Shaping an antibody Fv against sporulation protein YqfC

A protein surface built from strands and loops poses a mixed chemical problem. Greasy side chains favor burial, charged ones need water or a partner, and exposed backbone offers hydrogen bonds only to groups that arrive at the right angle. A binder has to reconcile these demands within one pose. Here the target is sporulation protein YqfC from Candidatus Epulonipiscium sp., possibly just one domain of it, and the binder is an antibody Fv.

Target sequence: MRRKKRVVPKPETSQEVKKKMANWFEIPKEVVLDLPVLTLMGQEEIHIENYKGMIEYNEERMRVSTTCGILKIEGRGLHLKMMTTENLIITGTLLRIEYMG

Starting Fv: VH: DVQLQESGPSLVKPSQTLSLTCSVTGDSDSVNAVSWIRKFPGNRLEYMGYVDNGDDPYYNPSLKSRISITRDTSKNQYYLDLNSVTTEDTATYYCANLELEYWGQGTLVTVSA VL: DIVLTQSPATLSVTPGNSVSLSCRASQSIIILLHWYQQKSHESPRLLIKFASESVSGIPSRFSGSGSGTDFTLSINSVETEDFGMYFCQQGLGTPWTFGGGTKLEIK

Predicted starting complex, target first:
């Protein structure tokens, strides 16, 4: 199930304060901290929610910026099936998924 | 909030190495990689590269034999080294986060004999 | 490299009027197009990300549109503080590239 994004927005708020507010209001951390949510469907498809940007894109390799670091995806026939401001769907033969950090 | 600040010499002689430091303060945990960008006289911007928290750099191919971007994780500092500079490397140098959302103030580096 | 062509190079406008700035990519960049403002002696300031997404702290008179290869930054009712340089930047293909800029100046 894809989660709805719930954020207590305060752009000047430190990450520490955001974590405290999330715990106080029982809001999931991934909503407050804009954490990436990865959903793998076998070896064929990955859904990435709450990404920051696309750094590298080709049929063998993709690098995606997230709040948890750069996510490196390697494989064969990689294809960007869908891209919105918040969501990515990458298809192909997924061989390696690694946070670079 | 995140703050980035460039530091280093403002004058470098041709053939020397241009070395700059980017210091990241404030909410530094939100910065997963630091980018370097330069602006030439005449308002042309060039993305130079980045280094991430896994020490896996990316370099613009136009600079690939001359550039090194590194970091010191204990100091939240990131370093740009550009070797064998010429007057064509005269530019304002900026550091920014990977997404280019937070930028330093920039530092003008003049390459002159 | 993906080339971004901005037009016009210079745009003269009377404060209070609205303007549109163009950025065209040499190949599709989907929606990975970002807009920056840079005033004299300042760092670039992110205005719009992902072609049309607003950025916190940016006045609502700034808006973006487009996808694929053709992108537009619109400034509704230009204010005197808006004069300066505007750059588009693509974030899809490495190396990331910037457009040549549009200078917005008082008429």
């Amino acid at each position: 199930m894809r989660r709805k994004k719930r954020v207590v927005p305060k752009p000047e708020t430190s990450q520490e304060v955001k974590k405290k507010m999330a715990n106080w209001f029982e809001i999931p951390k991934e909503v407050v901290l804009d954490l990436p949510v990865l959903t793998l469907m076998g070896q064929e498809e990955i859904h990435i929610e709450n990404y920051k940007g696309m750094i590298e894109y080709n049929e063998e390799r993709m690098r995606v910026s997230t709040t948890c670091g750069i996510l490196k995806i390697e494989g064969r026939g990689l294809h960007l099936k869908m891209m919105t401001t918040e969501n990515l769907i990458i298809t192909g033969t997924l061989l390696r998924i690694e946070y670079m950090g | 909030d995140v703050q980035l600040q460039e530091s280093g010499p403002s004058l470098v002689k041709p053939s020397q190495t241009l070395s700059l430091t980017c210091s990241v303060t404030g909410d530094s945990d939100s910065v997963n990689a630091v980018s370097w960008i330069r602006k030439f006289p005449g308002n042309r911007l060039e993305y130079m590269g980045y280094v991430d928290n896994g020490d896996d750099p990316y370099y613009n191919p136009s600079l690939k034999s001359r550039i090194s971007i590194t970091r010191d994780t204990s100091k939240n500092q990131y370093y740009l080294d550009l070797n064998s500079v010429t007057t064509e490397d005269t530019a304002t140098y900026y550091c920014a986060n990977l997404e280019l959302e937070y930028w330093g103030q920039g530092t003008l580096v003049t390459v002159s004999a | 490299d993906i080339v971004l062509t901005q037009s016009p190079a210079t745009l003269s406008v009377t404060p209070g009027n609205s303007v549109s700035l163009s950025c065209r990519a040499s190949q599709s960049i989907i929606i990975l197009l970002h807009w920056y403002q840079q005033k004299s002696h300042e760092s670039p300031r992110l205005l719009i990300k992902f072609a049309s997404e607003s950025v916190s702290g940016i006045p609502s008179r700034f808006s973006g549109s487009g996808s694929g290869t053709d992108f537009t930054l619109s400034i509704n009712s230009v204010e005197t503080e808006d004069f300066g340089m505007y750059f588009c930047q693509q974030g899809l293909g490495t190396p990331w590239t910037f457009g040549g800029g549009t200078k917005l100046e008082i008429k």

All structures and binding outcomes below are computed estimates, and none has been measured. Binder residues carry H: for the heavy chain or L: for the light chain, and unprefixed residues belong to the target. Numbering runs sequentially along each chain and follows no antibody scheme. Each design is made from, and compared with, the template: the best sequence so far, initially the starting Fv.

Design 1. The predicted outcome of H:N32L with L:L32I is a loss of binding to the target. The first swap replaces a polar amide in CDR-H1 with hydrocarbon, and the second moves a side-chain branch closer to the backbone in CDR-L1. Neither the starting Fv nor this design settles into a reliable pose, so contacts cannot explain the loss. Both swaps are dropped.

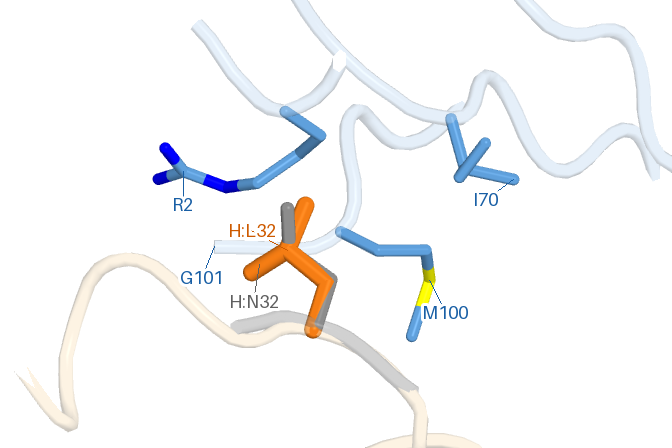
H:N32L near Ile70, Met100 and Gly101, with the old binder laid onto the new pose, the old side chain in gray, the new one in orange and target residues in blue. Dashes in these pictures mark polar contacts in a single prediction; the text follows the consensus of the predictions, so the two can differ.

Design 2. When it comes to H:G54F and L:F50Y, modelled binding gets worse. CDR-H2 trades a flexible glycine for a bulky ring, while a ring in CDR-L2 gains a hydroxyl. The pose remains too uncertain to blame either swap, and the starting Fv stays the template.

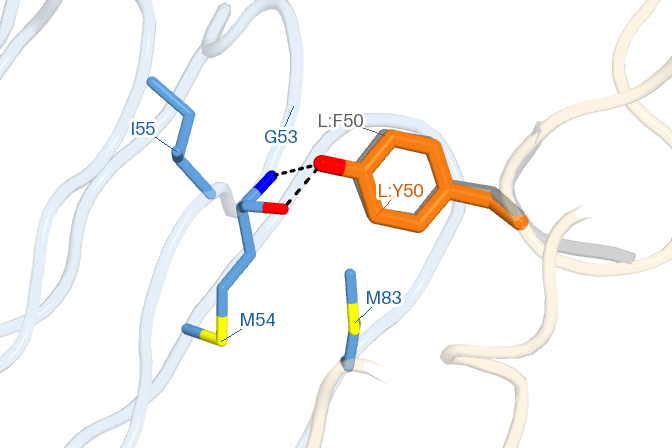
L:F50Y near Gly53, Met54, Ile55 and Met83, with the old binder laid onto the new pose.

Design 3. The sequence containing H:D27I and H:D56S is predicted to bind more loosely. These swaps remove negative charge from CDR-H1 and CDR-H2, but with no trustworthy placement on the target, the reason for the loss is unclear. Neither is kept.

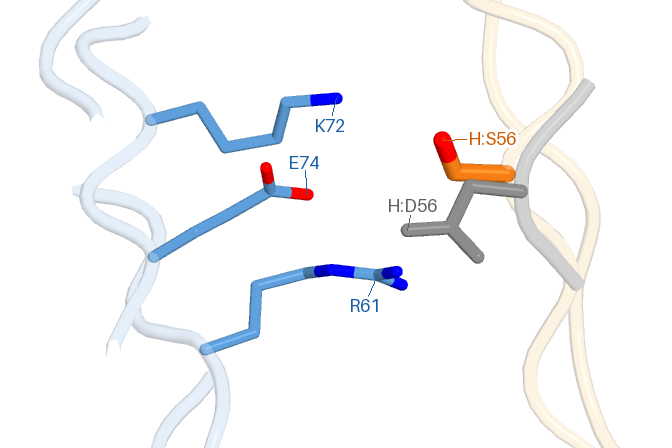
H:D56S near Arg61, Lys72 and Glu74, with the old binder laid onto the new pose.

Design 4. With H:S30R and L:G93N, the binder is expected to bind far more readily. A defined pose now emerges. In CDR-L3, L:Asn93 rests against Tyr57 and hydrogen-bonds to its backbone, while H:Arg30 in CDR-H1 only grazes Asp34 and Lys52. A short amide is well suited to pairing with a strand's backbone and may help fix the pose, although the swaps arrive together and cannot be credited separately. This design becomes the template.

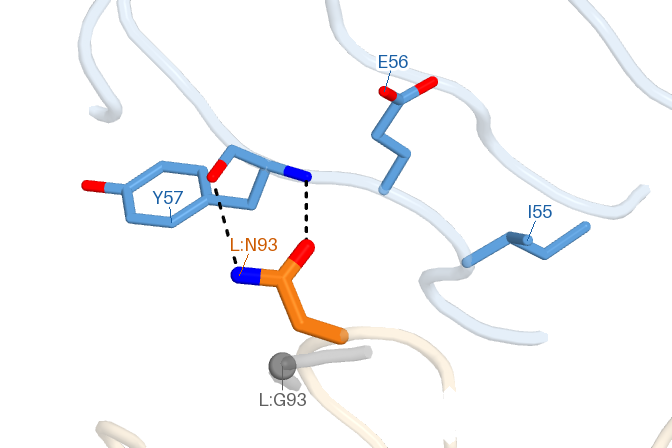
L:G93N beside Ile55, Glu56 and Tyr57.

Design 5. When you put L:I30F and L:T94I into the binder, predicted affinity rises. In CDR-L1, L:Ile30 lay against Met83, whereas the phenylalanine ring reaches Tyr57 and Leu80. In CDR-L3, L:Ile94 keeps threonine's backbone-to-backbone hydrogen bond with Ile55 and adds nonpolar contact with that residue. Better burial of hydrophobic surface plausibly outweighs a lost hydrogen bond from H:Asn32 to the Thr67 backbone. Both swaps join the template.

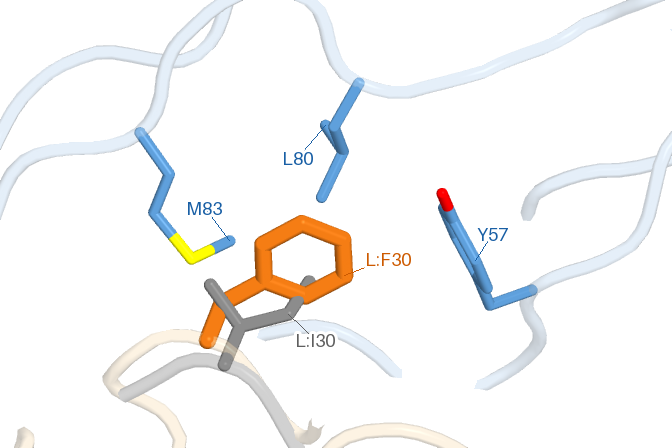
L:I30F beside Tyr57, Leu80 and Met83.

Design 6. The modelled interface after L:F50M and L:I94A is plausibly as stable as before. Methionine covers Tyr51 and Thr85 as phenylalanine did, suggesting that a flexible nonpolar chain can stand in for the ring. L:Ala94 gives up packing against Ile55 but retains the backbone bond, which needs no particular side chain. L:Trp96 also gains a hydrogen bond to the Met54 backbone, perhaps compensating. The template is unchanged.

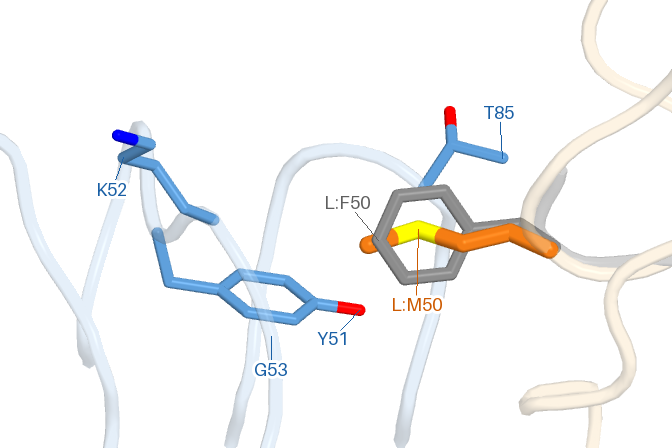
L:F50M beside Tyr51, Lys52, Gly53 and Thr85.

Design 7. For H:G54A with H:L98F, the computed outcome is a loss of binding. Like glycine, H:Ala54 only skims Gly101. In CDR-H3, H:Phe98 keeps leucine's contacts with Ile55 and Ile70 and extends to Ser65. However, H:Asn32 loses its hold on Gly69 and the Thr66 backbone, and H:Tyr50 leaves Ile70 while gaining a hydrogen bond to Arg63. The larger ring may be crowding its neighbors. Both swaps are discarded.

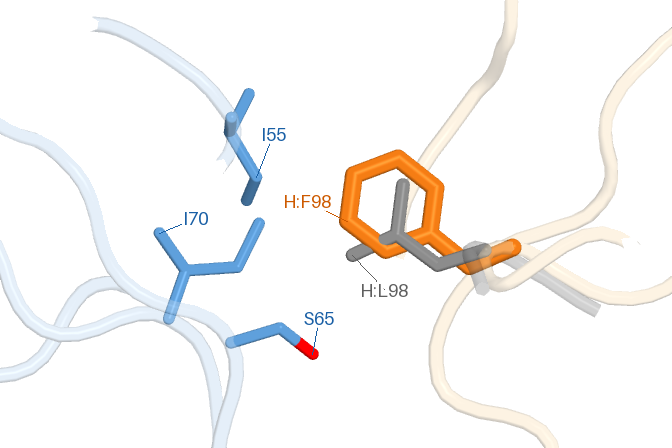
H:L98F beside Ile55, Ser65 and Ile70.

Design 8. With H:G54T and L:N93R in place, predicted binding gets worse. H:Thr54 makes fuller contact with Gly101, L:Arg93 preserves the hydrogen bond to the Tyr57 backbone, and H:Tyr50 again bonds to Arg63. These contacts do not account for the decline. Losing glycine's backbone freedom or ordering a long arginine could carry a cost, but neither idea is tested alone. The template stands.

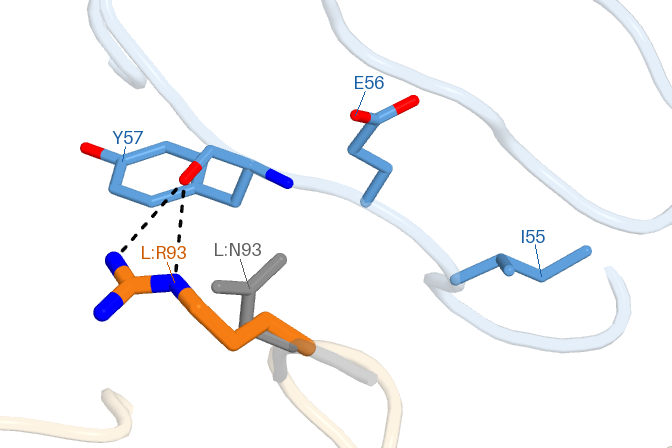
L:N93R beside Ile55, Glu56 and Tyr57.

Design 9. The sequence carrying H:Y50A and L:F30D is modelled to bind far more loosely. In CDR-H2, alanine cannot reach Ile55 and Ile70 as H:Tyr50 did. L:Asp30 abandons Tyr57 and Leu80 and merely brushes Met83, a poor partner for a carboxylate. The pose shifts, bringing H:Tyr58 against Arg63 and taking H:Asn32 off Gly69. Removing both rings probably strips hydrophobic support from both chains, and the design is set aside.

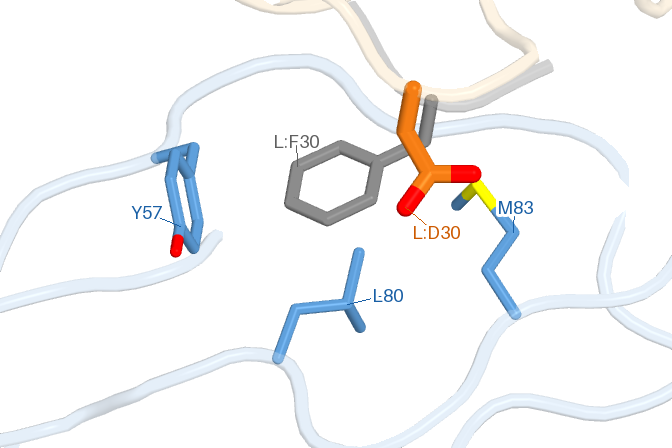
L:F30D beside Tyr57, Leu80 and Met83.

Design 10. Given H:V34L and L:F30L, the Fv is predicted to bind less readily. Neither valine nor leucine at H:34, in CDR-H1, has lasting contact with the target. L:Leu30 falls back onto Met83, much like the original isoleucine, leaving Tyr57 and Leu80 behind. H:Asn32 regains its bond to the Thr67 backbone, apparently without making up the difference. Hydrophobicity alone seems insufficient at L:30, and the template keeps both its residues.

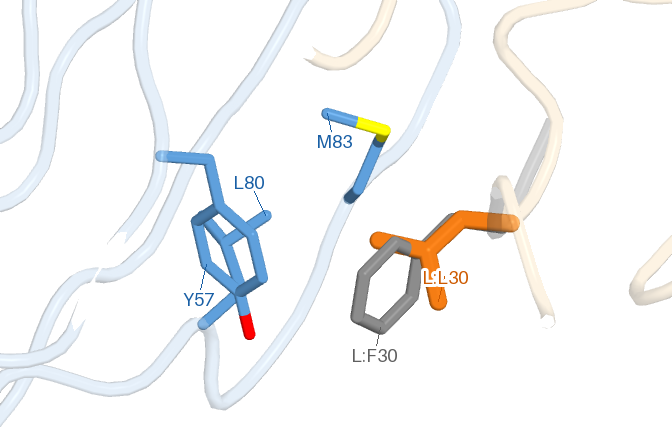
L:F30L beside Tyr57, Leu80 and Met83.

Design 11. Put H:L98E and L:F50W into the binder and computed affinity falls sharply. H:Glu98 forms a salt bridge with Lys52 but gives up leucine's packing against Ile55 and Ile70. L:Trp50 adds Gly53 and Met83 to its existing partners, Tyr51 and Thr85. Nearby, H:Glu99 loses its hydrogen bond to Ser65, and L:Ile31 leaves Thr85. A salt bridge may be poor payment for lost hydrophobic burial, and tryptophan's bulk may also intrude. Neither swap is retained.

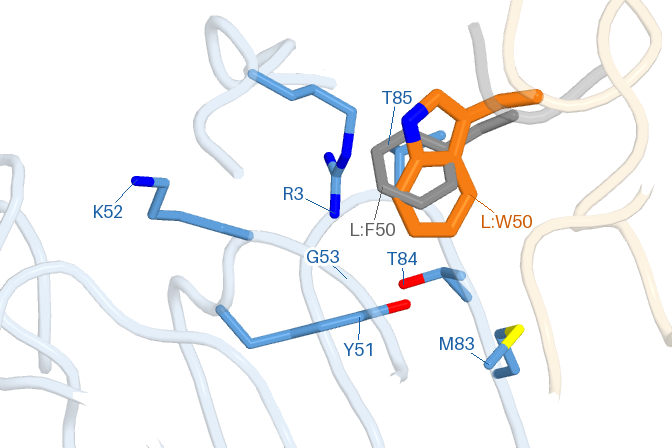
L:F50W beside Tyr51, Gly53, Met83 and Thr85.

Design 12. After H:Y50P and L:F30W, the predicted interface is plausibly less stable. Proline loses tyrosine's contacts with Ile55 and Ile70. L:Trp30 spreads along the stretch from Leu80 to Met83 but misses Tyr57. H:Asp56 gains a salt bridge to Arg61 and a backbone hydrogen bond to Arg63, while H:Asn32 lets go of Thr66 and Gly69. The new contacts evidently do not replace the old ones, so the template stays.

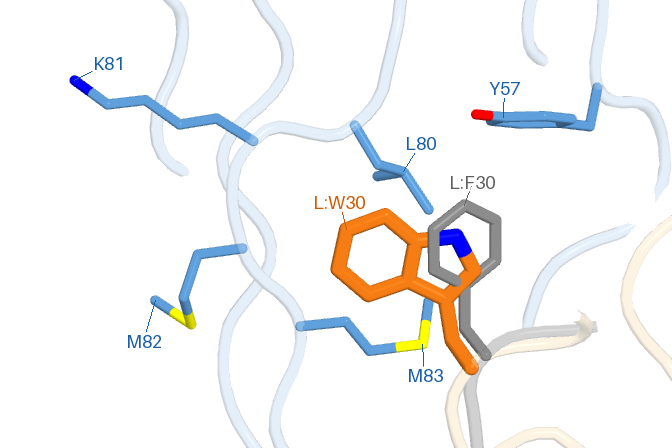
L:F30W beside Tyr57, Leu80, Lys81, Met82 and Met83.

Design 13. The modelled outcome of H:Y50W with H:L98P is a large loss of binding. Tryptophan preserves tyrosine's contacts with Ile55 and Ile70, but H:Pro98 no longer engages the target. The bond from H:Asn32 to the Thr66 backbone also goes, as does the contact of L:Glu53 with Thr85. Proline is the likelier cause, since it removes leucine's reach and constrains CDR-H3, though tryptophan cannot be cleared. Both are dropped.

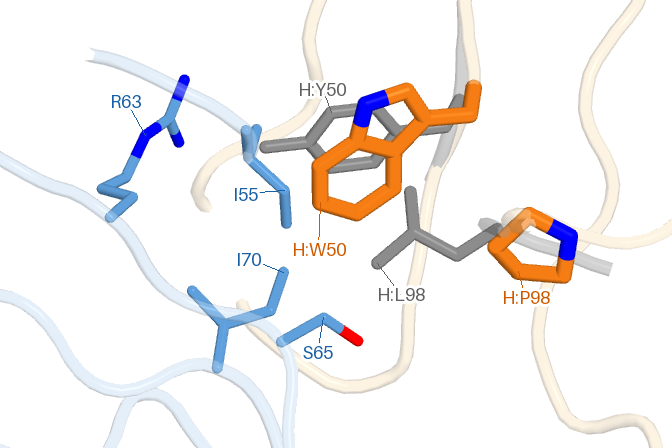
H:Y50W and H:L98P beside Ile55, Arg63, Ser65 and Ile70.

Design 14. As for L:L32A and L:W96F, predicted binding gets better. Both side chains shrink: L:Ala32 gives up Met54 but keeps Met83, and L:Phe96 in CDR-L3 still lies against Ile55. Elsewhere, L:Phe30 adds Met83, H:Asn32 hydrogen-bonds to Ser65, and the H:Arg30 backbone bonds to Lys52, although H:Tyr50 loses Ile70. Trimming bulk may let the surrounding loops seat more closely. The pair is carried forward as the new template.

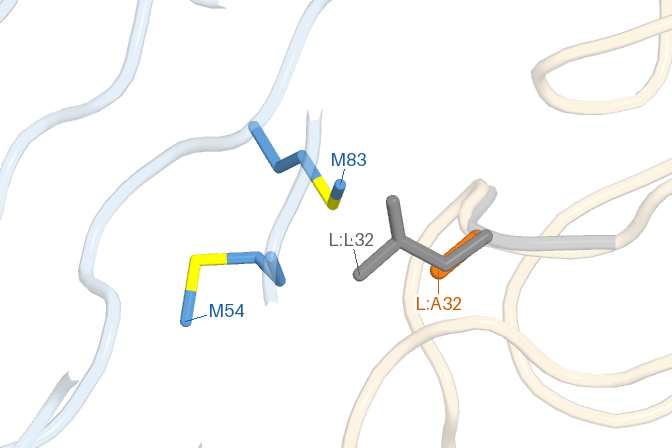
L:L32A beside Met54 and Met83.

Design 15. The sequence containing H:G54S and L:I94V is expected to bind about as tightly as the template. Where glycine made no lasting contact, H:Ser54 hydrogen-bonds to the Gly101 backbone, and H:Arg30 gains a salt bridge with Asp34. The shorter L:Val94 loses Glu56 but keeps both its packing and its backbone bond with Ile55. Small gains and losses may cancel, and the template is unchanged.

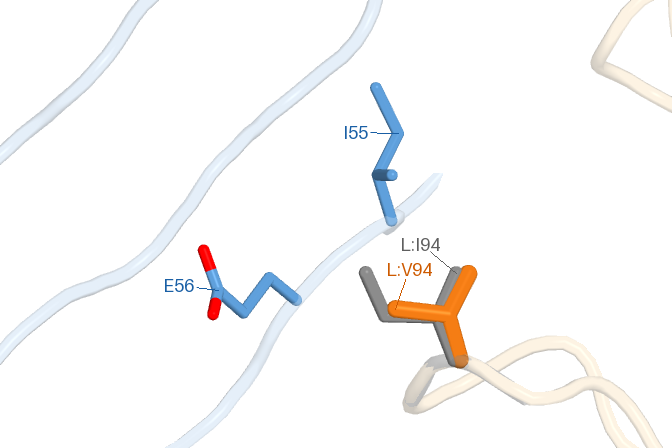
L:I94V beside Ile55 and Glu56.

Design 16. Bearing H:G54K and L:I29F, the binder is computed to bind less readily. H:Lys54 reaches Gly101, while L:Phe29 in CDR-L1 loses isoleucine's faint touch on Met83. H:Tyr50 exchanges Ile55 for a hydrogen bond to Arg63, L:Ile94 leaves Glu56, and H:Arg30 pairs with Asp34. The larger side chains may disturb their loops, trading useful packing for polar contacts. Neither is kept.

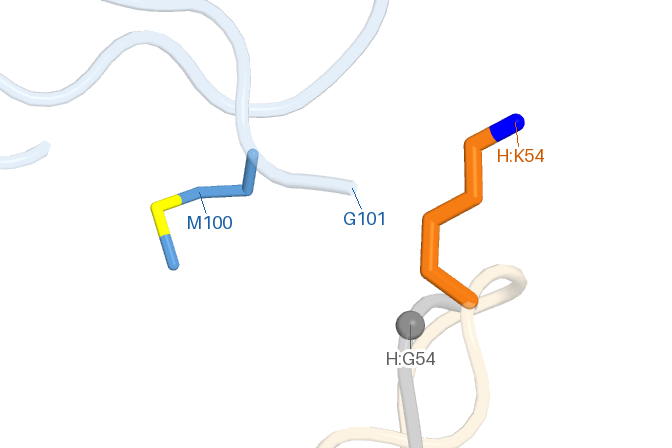
H:G54K beside Met100 and Gly101.

Design 17. When L:G91V and L:F96V go into CDR-L3, predicted affinity falls steeply. L:Val91 only grazes Met54, as glycine did, and L:Val96 no longer reaches Ile55. H:Asn32 loses its bond to Ser65, while H:Tyr50 gains one to Arg63. Valine at L:96 probably leaves a gap that either aromatic residue filled, and replacing glycine may also strain the loop. The template is retained.

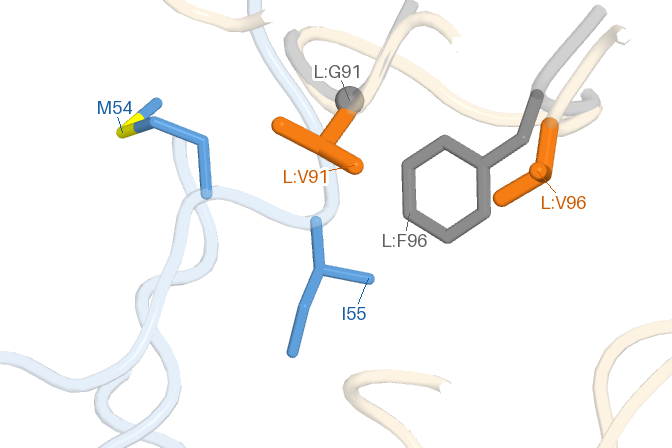
L:F96V and L:G91V beside Met54 and Ile55.

Design 18. The computed interface after H:V34L and L:N93D is plausibly about as stable as before. H:Leu34 again stays clear of the target. L:Asp93 preserves asparagine's packing against Tyr57 and the bond to its backbone, but loses contact with the like-charged Glu56. The apparent tolerance of H:V34L here suggests that L:F30L drove the loss in design 10, though the templates differ. Neither swap is adopted.

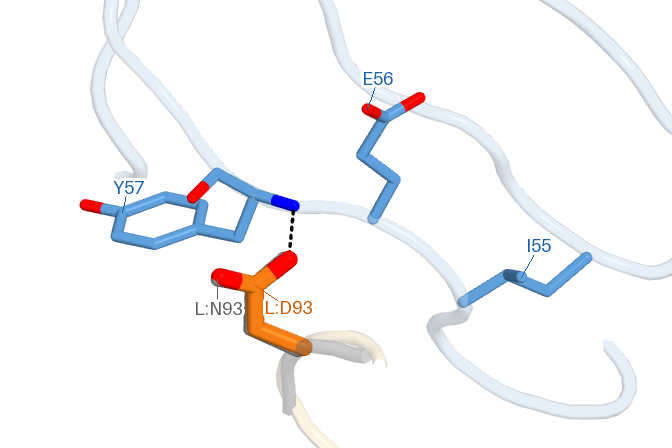
L:N93D beside Ile55, Glu56 and Tyr57.

The best overall is design 14, which carries H:S30R, L:I30F, L:L32A, L:G93N, L:T94I and L:W96F. It has a confidently modelled interface and is predicted to bind far better than the starting Fv.

Final Fv: VH: DVQLQESGPSLVKPSQTLSLTCSVTGDSDRVNAVSWIRKFPGNRLEYMGYVDNGDDPYYNPSLKSRISITRDTSKNQYYLDLNSVTTEDTATYYCANLELEYWGQGTLVTVSA VL: DIVLTQSPATLSVTPGNSVSLSCRASQSIFIALHWYQQKSHESPRLLIKFASESVSGIPSRFSGSGSGTDFTLSINSVETEDFGMYFCQQGLNIPFTFGGGTKLEIK

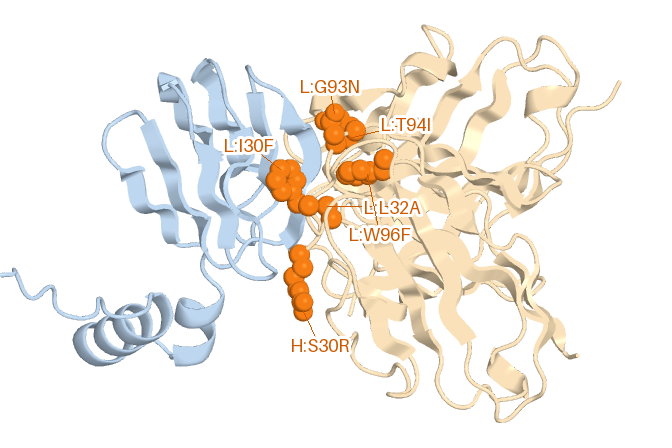
The whole final complex, with the target in pale blue, the binder in pale orange and side chains that differ from the start as orange spheres.

Because every design changes a pair of residues, the preferences at single positions are inferences. The predictions favor a binder that surrounds Ile55 with nonpolar side chains: leucine at H:98, which also covers Ile70, and aromatic rings at H:50 and L:96. Alongside, CDR-L3 should hydrogen-bond to the strand, through the L:94 backbone at Ile55 and a short asparagine or aspartate at L:93 for Tyr57. The L:94 side chain appears forgiving among small and medium nonpolar residues.

The modelled light chain also does best with phenylalanine at L:30, spanning Tyr57, Leu80 and Met83, beside a small L:32. Phenylalanine or methionine at L:50 suits Tyr51 and Thr85. On the heavy chain, the favored pose has H:Asn32 bonding to Ser65 and the Thr66 backbone, H:Glu99 pairing with Lys52 and Ser65, and the H:Arg30 backbone meeting Lys52.

The predictions argue against charge or proline in place of the hydrophobic anchors, against shrinking H:50 or L:96 below an aromatic ring, and, more tentatively, against anything but glycine or serine at H:54. They favor side chains sized to fit, since extra bulk and new salt bridges do not make up for lost packing around Ile55, Ile70 and Tyr57.